# Nanobody contacts on a DUF503 protein from Syntrophomonadaceae

The target was a DUF503 domain-containing protein from Syntrophomonadaceae, possibly a single domain of a longer chain. The nanobody (VHH) was modelled against a site near its C-terminus, where a helix and a strand present acidic and hydrophobic side chains.

Target sequence: MEVIIMYILYGSANIYLPYSSSLKDKRKIIQSIIARIRKRFNISIAEVEFNDLRQRGKLGFAAVAASYGEAELFLTSIKEVLDLHLDDIEITDFDYKILS

Starting nanobody: EVQLVESGGGLVEAGGSLRLSCVASGLTQSLFGMAWFRQVPGQEREFVSHIRISRGTTYYADSVKGRFTISRDNAKNAMYLQMNELKPDDTAVYYCAASNRATRNVDPTSQYSFWGQGTQVTVSS

All structures and outcomes here were predicted by computation, and none was confirmed by experiment. Numbering is sequential along each chain and follows no antibody scheme. Each design carried one mutation in the binder and was compared with the best design so far.

## CDR3 and CDR1 around the strand

R104P replaced a CDR3 arginine that packed against target Asp87 and formed a salt bridge with it. The design ranked far worse. Proline only grazed target Leu86 and Ile89, and the missing charge pair, perhaps with a stiffer backbone, probably explained the loss.

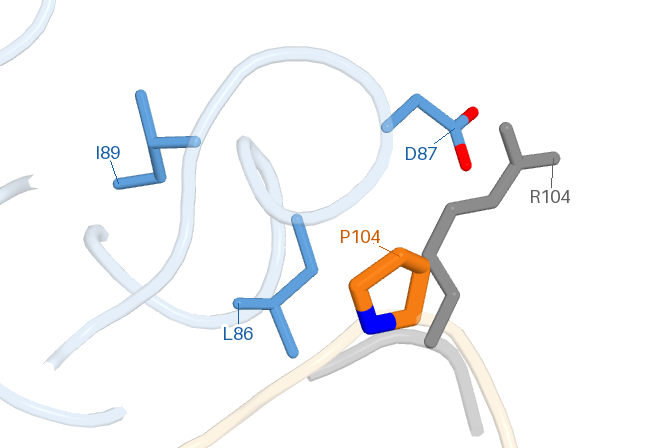
R104P beside target Leu86, Asp87 and Ile89, with the old side chain gray, the new one orange and target residues blue. In every panel, a dashed line is a polar contact in that particular model; the description keeps to bonds found in a majority of the models.

R101S shortened another CDR3 arginine, which rested on target Thr92. It came out behind in the prediction. Serine still touched Thr92, so the contacts gave no clear reason, although positive charge may suit this acidic strand.

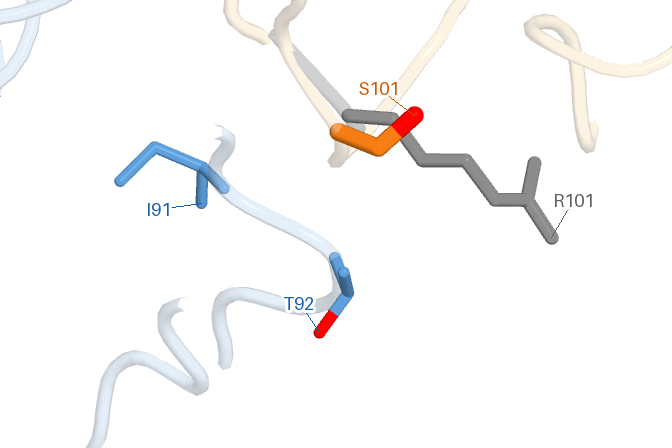
R101S near target Ile91 and Thr92.

In CDR1, F32P removed a ring that lay against target Lys79, Leu82, Ile91 and Phe94. The mutation was predicted to be severely damaging, and the binder could no longer be placed reliably. The ring likely anchored it between helix and strand.

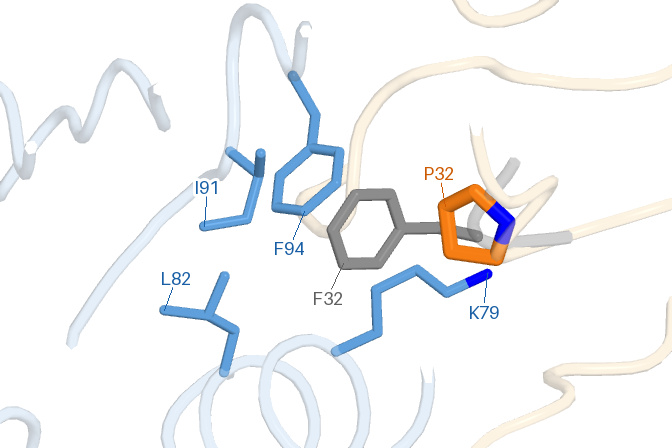
F32P laid onto the earlier pose, with target Lys79, Leu82, Ile91 and Phe94.

L27W enlarged a CDR1 leucine that leaned on target Tyr96. It was predicted to be tolerated, ranking about the same, and was not retained. Tryptophan reached target Asp95 as well and hydrogen-bonded to the Tyr96 backbone, so this spot seemed to have room for bulk without rewarding it.

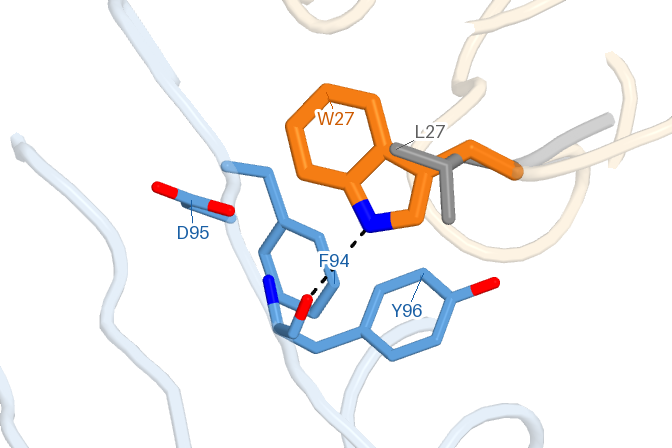
L27W near target Phe94, Asp95 and Tyr96.

## CDR2 and CDR1 facing the helix

R52L altered a CDR2 arginine that only brushed target Asp83 and Leu86. The design ranked worse. Leucine remained in faint contact with Leu86 alone, suggesting that the arginine had offered some attraction to Asp83 despite little direct contact.

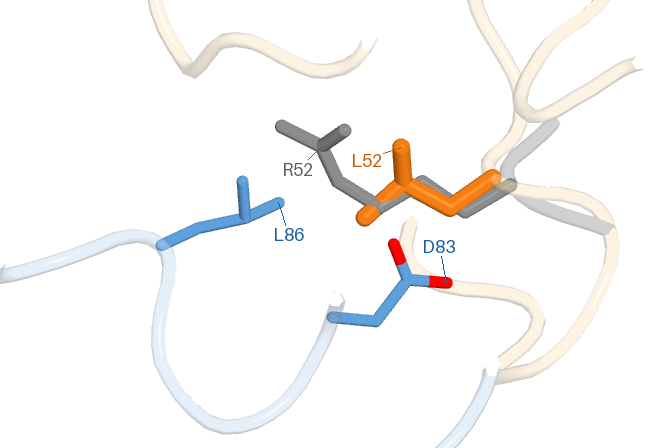
R52L near target Asp83 and Leu86.

F32G removed the whole side chain from the hydrophobic patch of target Lys79, Leu82, Ile91 and Phe94. This was predicted to destabilize the complex greatly. No dependable binding mode emerged, presumably because glycine left the patch unfilled.

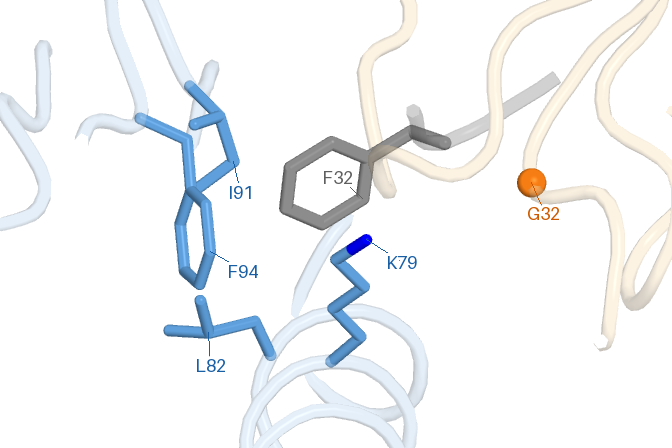
F32G with target Lys79, Leu82, Ile91 and Phe94.

Q29G trimmed a CDR1 glutamine whose side chain touched target Glu72, Leu75 and Tyr96 and hydrogen-bonded to Lys79. It came out ahead in the prediction and became the best design so far, the basis for the designs that followed. Glycine gave up those contacts but kept the backbone hydrogen bonds to Lys79 and Tyr96. Its flexibility may have let the loop settle more comfortably.

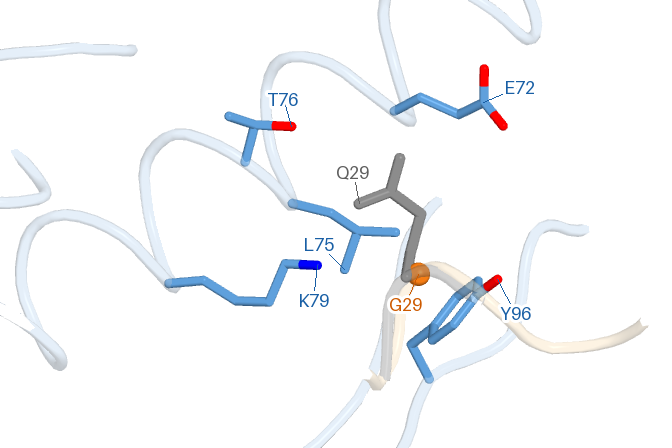
Q29G among target Glu72, Leu75, Thr76, Lys79 and Tyr96.

## The strand edge and the adjoining patch

T103P changed a CDR3 threonine that lay on target Glu90. The design ranked far worse, and its position on the target was uncertain. Proline may have distorted the backbone next to binder Ala102, which paired with target Ile91 through main-chain hydrogen bonding.

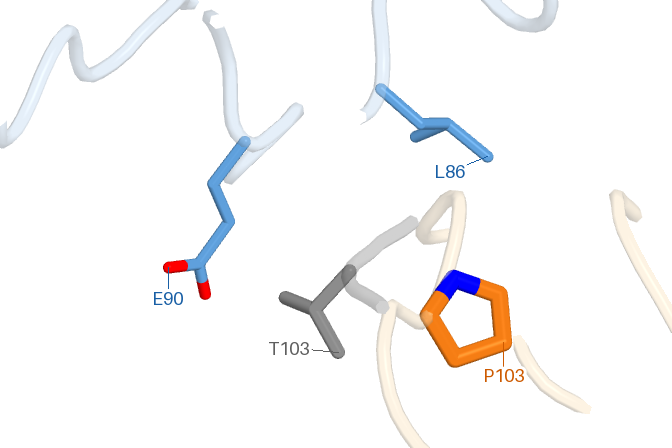
T103P near target Leu86 and Glu90.

F32E put a negative charge in place of the ring covering target Lys79, Leu82, Ile91 and Phe94. It fell far behind in the prediction and yielded no trustworthy pose. Even with Lys79 nearby, glutamate apparently could not replace the hydrophobic packing that proline and glycine had also lacked.

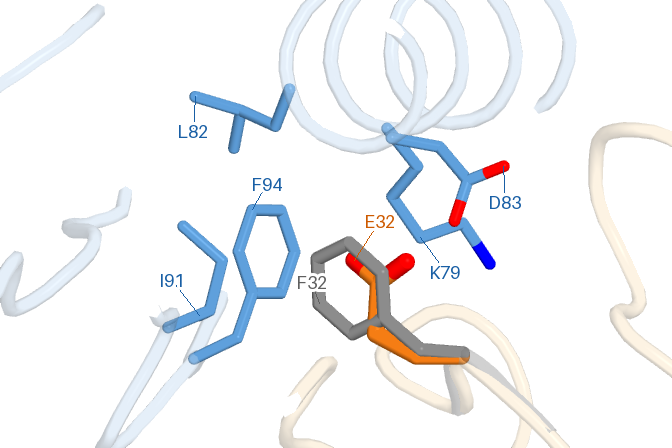
F32E laid onto the earlier pose, with target Lys79, Leu82, Asp83, Ile91 and Phe94.

R101A reduced the arginine on target Thr92 to a methyl group and was predicted to be damaging. Alanine, like serine, preserved that contact, while binder Arg104 traded a hydrogen bond to target Tyr19 for a salt bridge with Asp87. The two results at position 101 suggested that arginine's length or charge mattered.

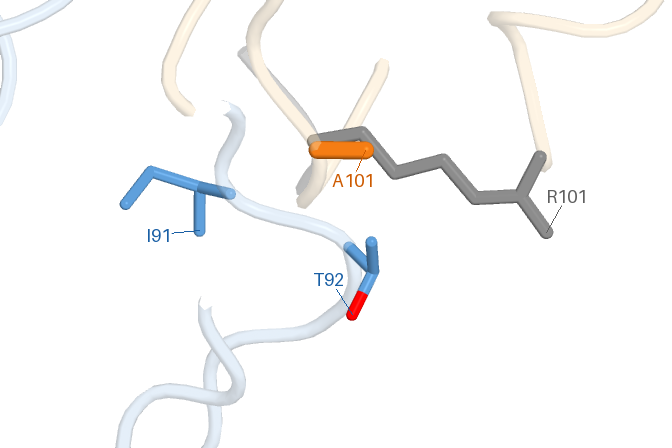
R101A near target Ile91 and Thr92.

N100L replaced a CDR3 asparagine that hydrogen-bonded to target Asp93 and paired backbone to backbone with Phe94. It was predicted to destabilize the complex strongly. Leucine lost these bonds and merely skimmed target Ile91, Asp93 and Phe94, so a polar side chain probably helped hold the loop against the strand.

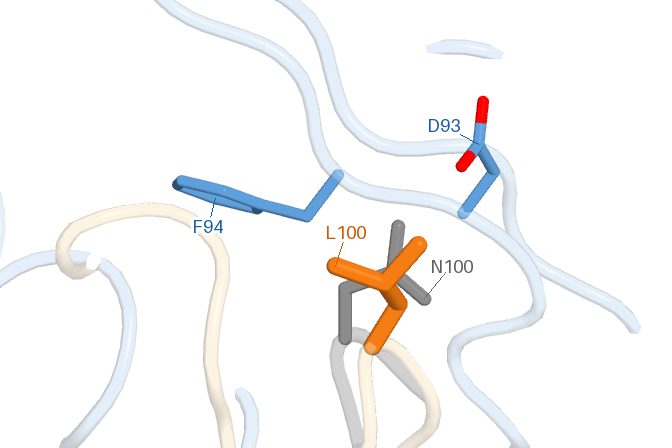
N100L beside target Asp93 and Phe94.

S30W introduced a large ring at a CDR1 serine nestled against target Phe94 and Tyr96. The design ranked far worse. Tryptophan touched only Tyr96, and binder Leu27 lost its own contact with that residue, as if the added bulk had displaced the loop.

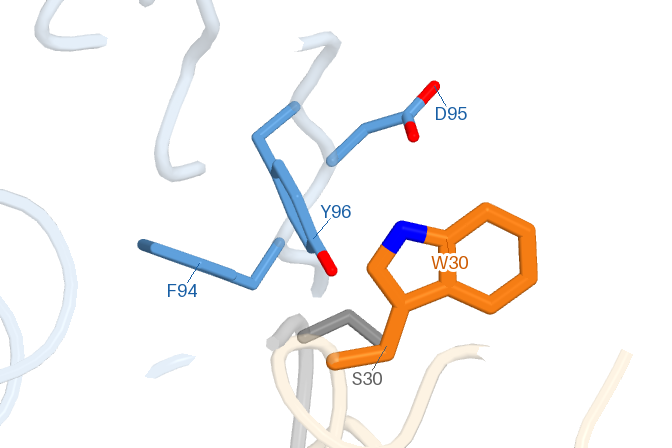
S30W near target Phe94, Asp95 and Tyr96.

N100D kept the shape of the asparagine bonded to target Asp93 and Phe94 but added a negative charge. It came out behind in the prediction, though less dramatically than leucine. The hydrogen bonds again disappeared, and the new carboxylate sat close to Asp93. Loss of the amide donor and charge repulsion were the likely causes.

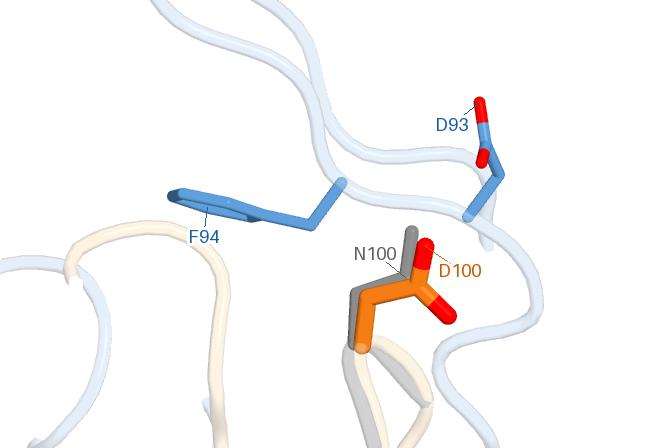
N100D beside target Asp93 and Phe94.

## The CDR2 tip and the middle of CDR1

R55V exchanged a CDR2 arginine resting on target Leu84 for a short, branched residue. The ranking was essentially unchanged, and the mutation was not carried forward. Valine packed against target Asp83 instead, suggesting that arginine was dispensable in this background.

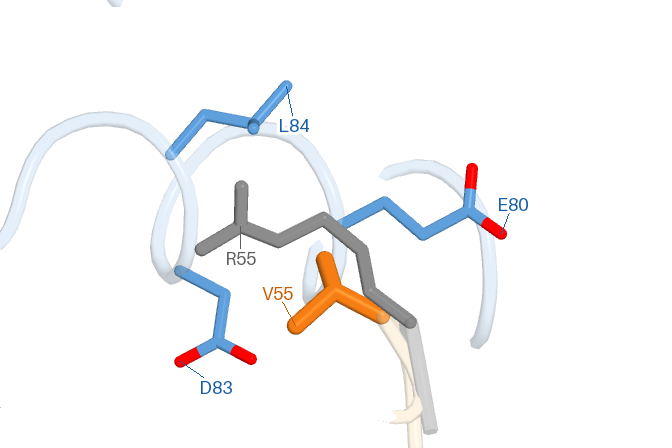
R55V near target Glu80, Asp83 and Leu84.

L31W enlarged a CDR1 leucine whose only contact was a backbone hydrogen bond to target Lys79. It was predicted to be highly damaging. That bond survived and the new ring made no contact with the target, leaving the result unexplained by the interface. Tryptophan may have disturbed the nanobody's own loop packing.

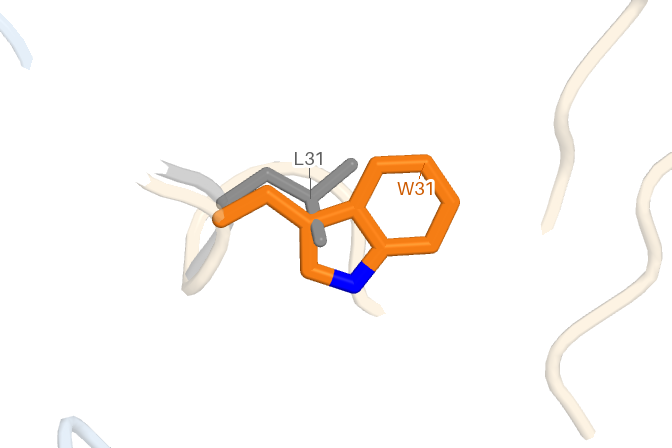
L31W, with no target residue close enough to be drawn.

S54V replaced a CDR2 serine that touched target Glu80 and hydrogen-bonded to Asp83. The mutation was predicted to be advantageous and joined Q29G in the best design so far. Valine packed against target Lys79, Glu80 and Asp83, and binder Arg55 gained a hydrogen bond to the Asp83 backbone, although binder Phe32 lost contact with target Leu82. Covering the nonpolar stems of these charged residues probably outweighed serine's hydrogen bond.

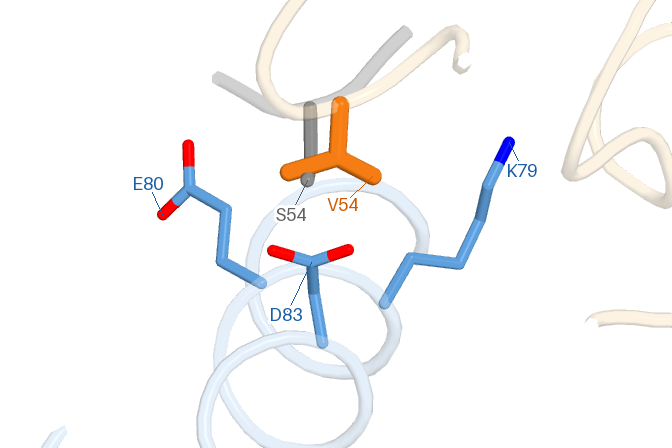
S54V against target Lys79, Glu80 and Asp83.

S30E placed a longer, acidic side chain at the serine touching target Phe94 and Tyr96. The design ranked worse. Like tryptophan, glutamate kept Tyr96 but lost Phe94, which suggested that the space suited a small residue.

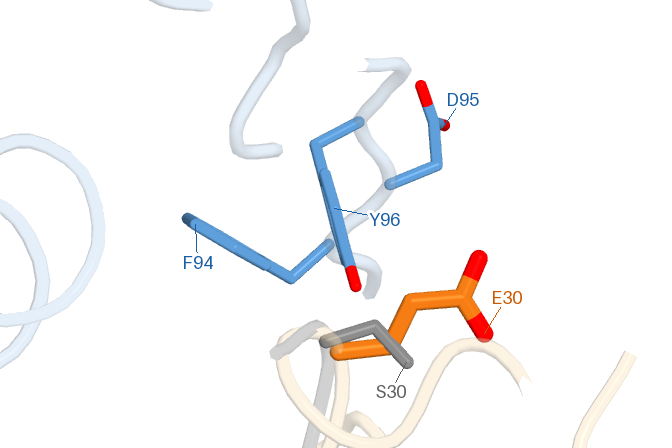
S30E near target Phe94, Asp95 and Tyr96.

## The complete interface

The best design overall was Q29G+S54V, which ranked far better than the starting nanobody and had a confidently predicted interface.

Its sequence: EVQLVESGGGLVEAGGSLRLSCVASGLTGSLFGMAWFRQVPGQEREFVSHIRIVRGTTYYADSVKGRFTISRDNAKNAMYLQMNELKPDDTAVYYCAASNRATRNVDPTSQYSFWGQGTQVTVSS

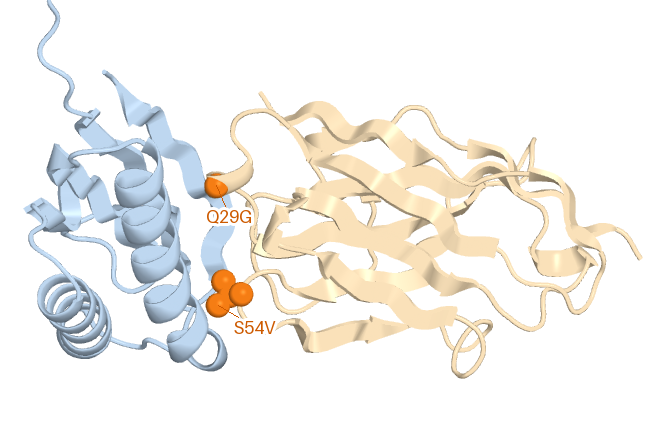
The whole final complex, with the target pale blue, the binder pale orange and side chains that differ from the start shown as orange spheres.

The predictions favored a hydrophobic anchor flanked by backbone hydrogen bonds. Binder Phe32 supplied the anchor against target Lys79, Ile91 and Phe94. Around it, CDR1 did best with glycine at 29, a small serine at 30 and leucine at 31. In CDR2, a compact nonpolar residue at 54 suited the helix surface of target Lys79, Glu80 and Asp83.

Along the strand, the predictions favored a neutral amide at binder position 100 facing target Asp93, and a CDR3 backbone free to pair with target Ile91 and Phe94. Arginine was preferred at binder positions 52, 101 and 104, consistent with the acidic surface, whereas positions 27 and 55 tolerated the substitutions tried. The changes to avoid, by prediction, were loss of the ring at 32, proline at 103 or 104, tryptophan at 30 or 31, leucine at 100, and acidic side chains at 30 or 100.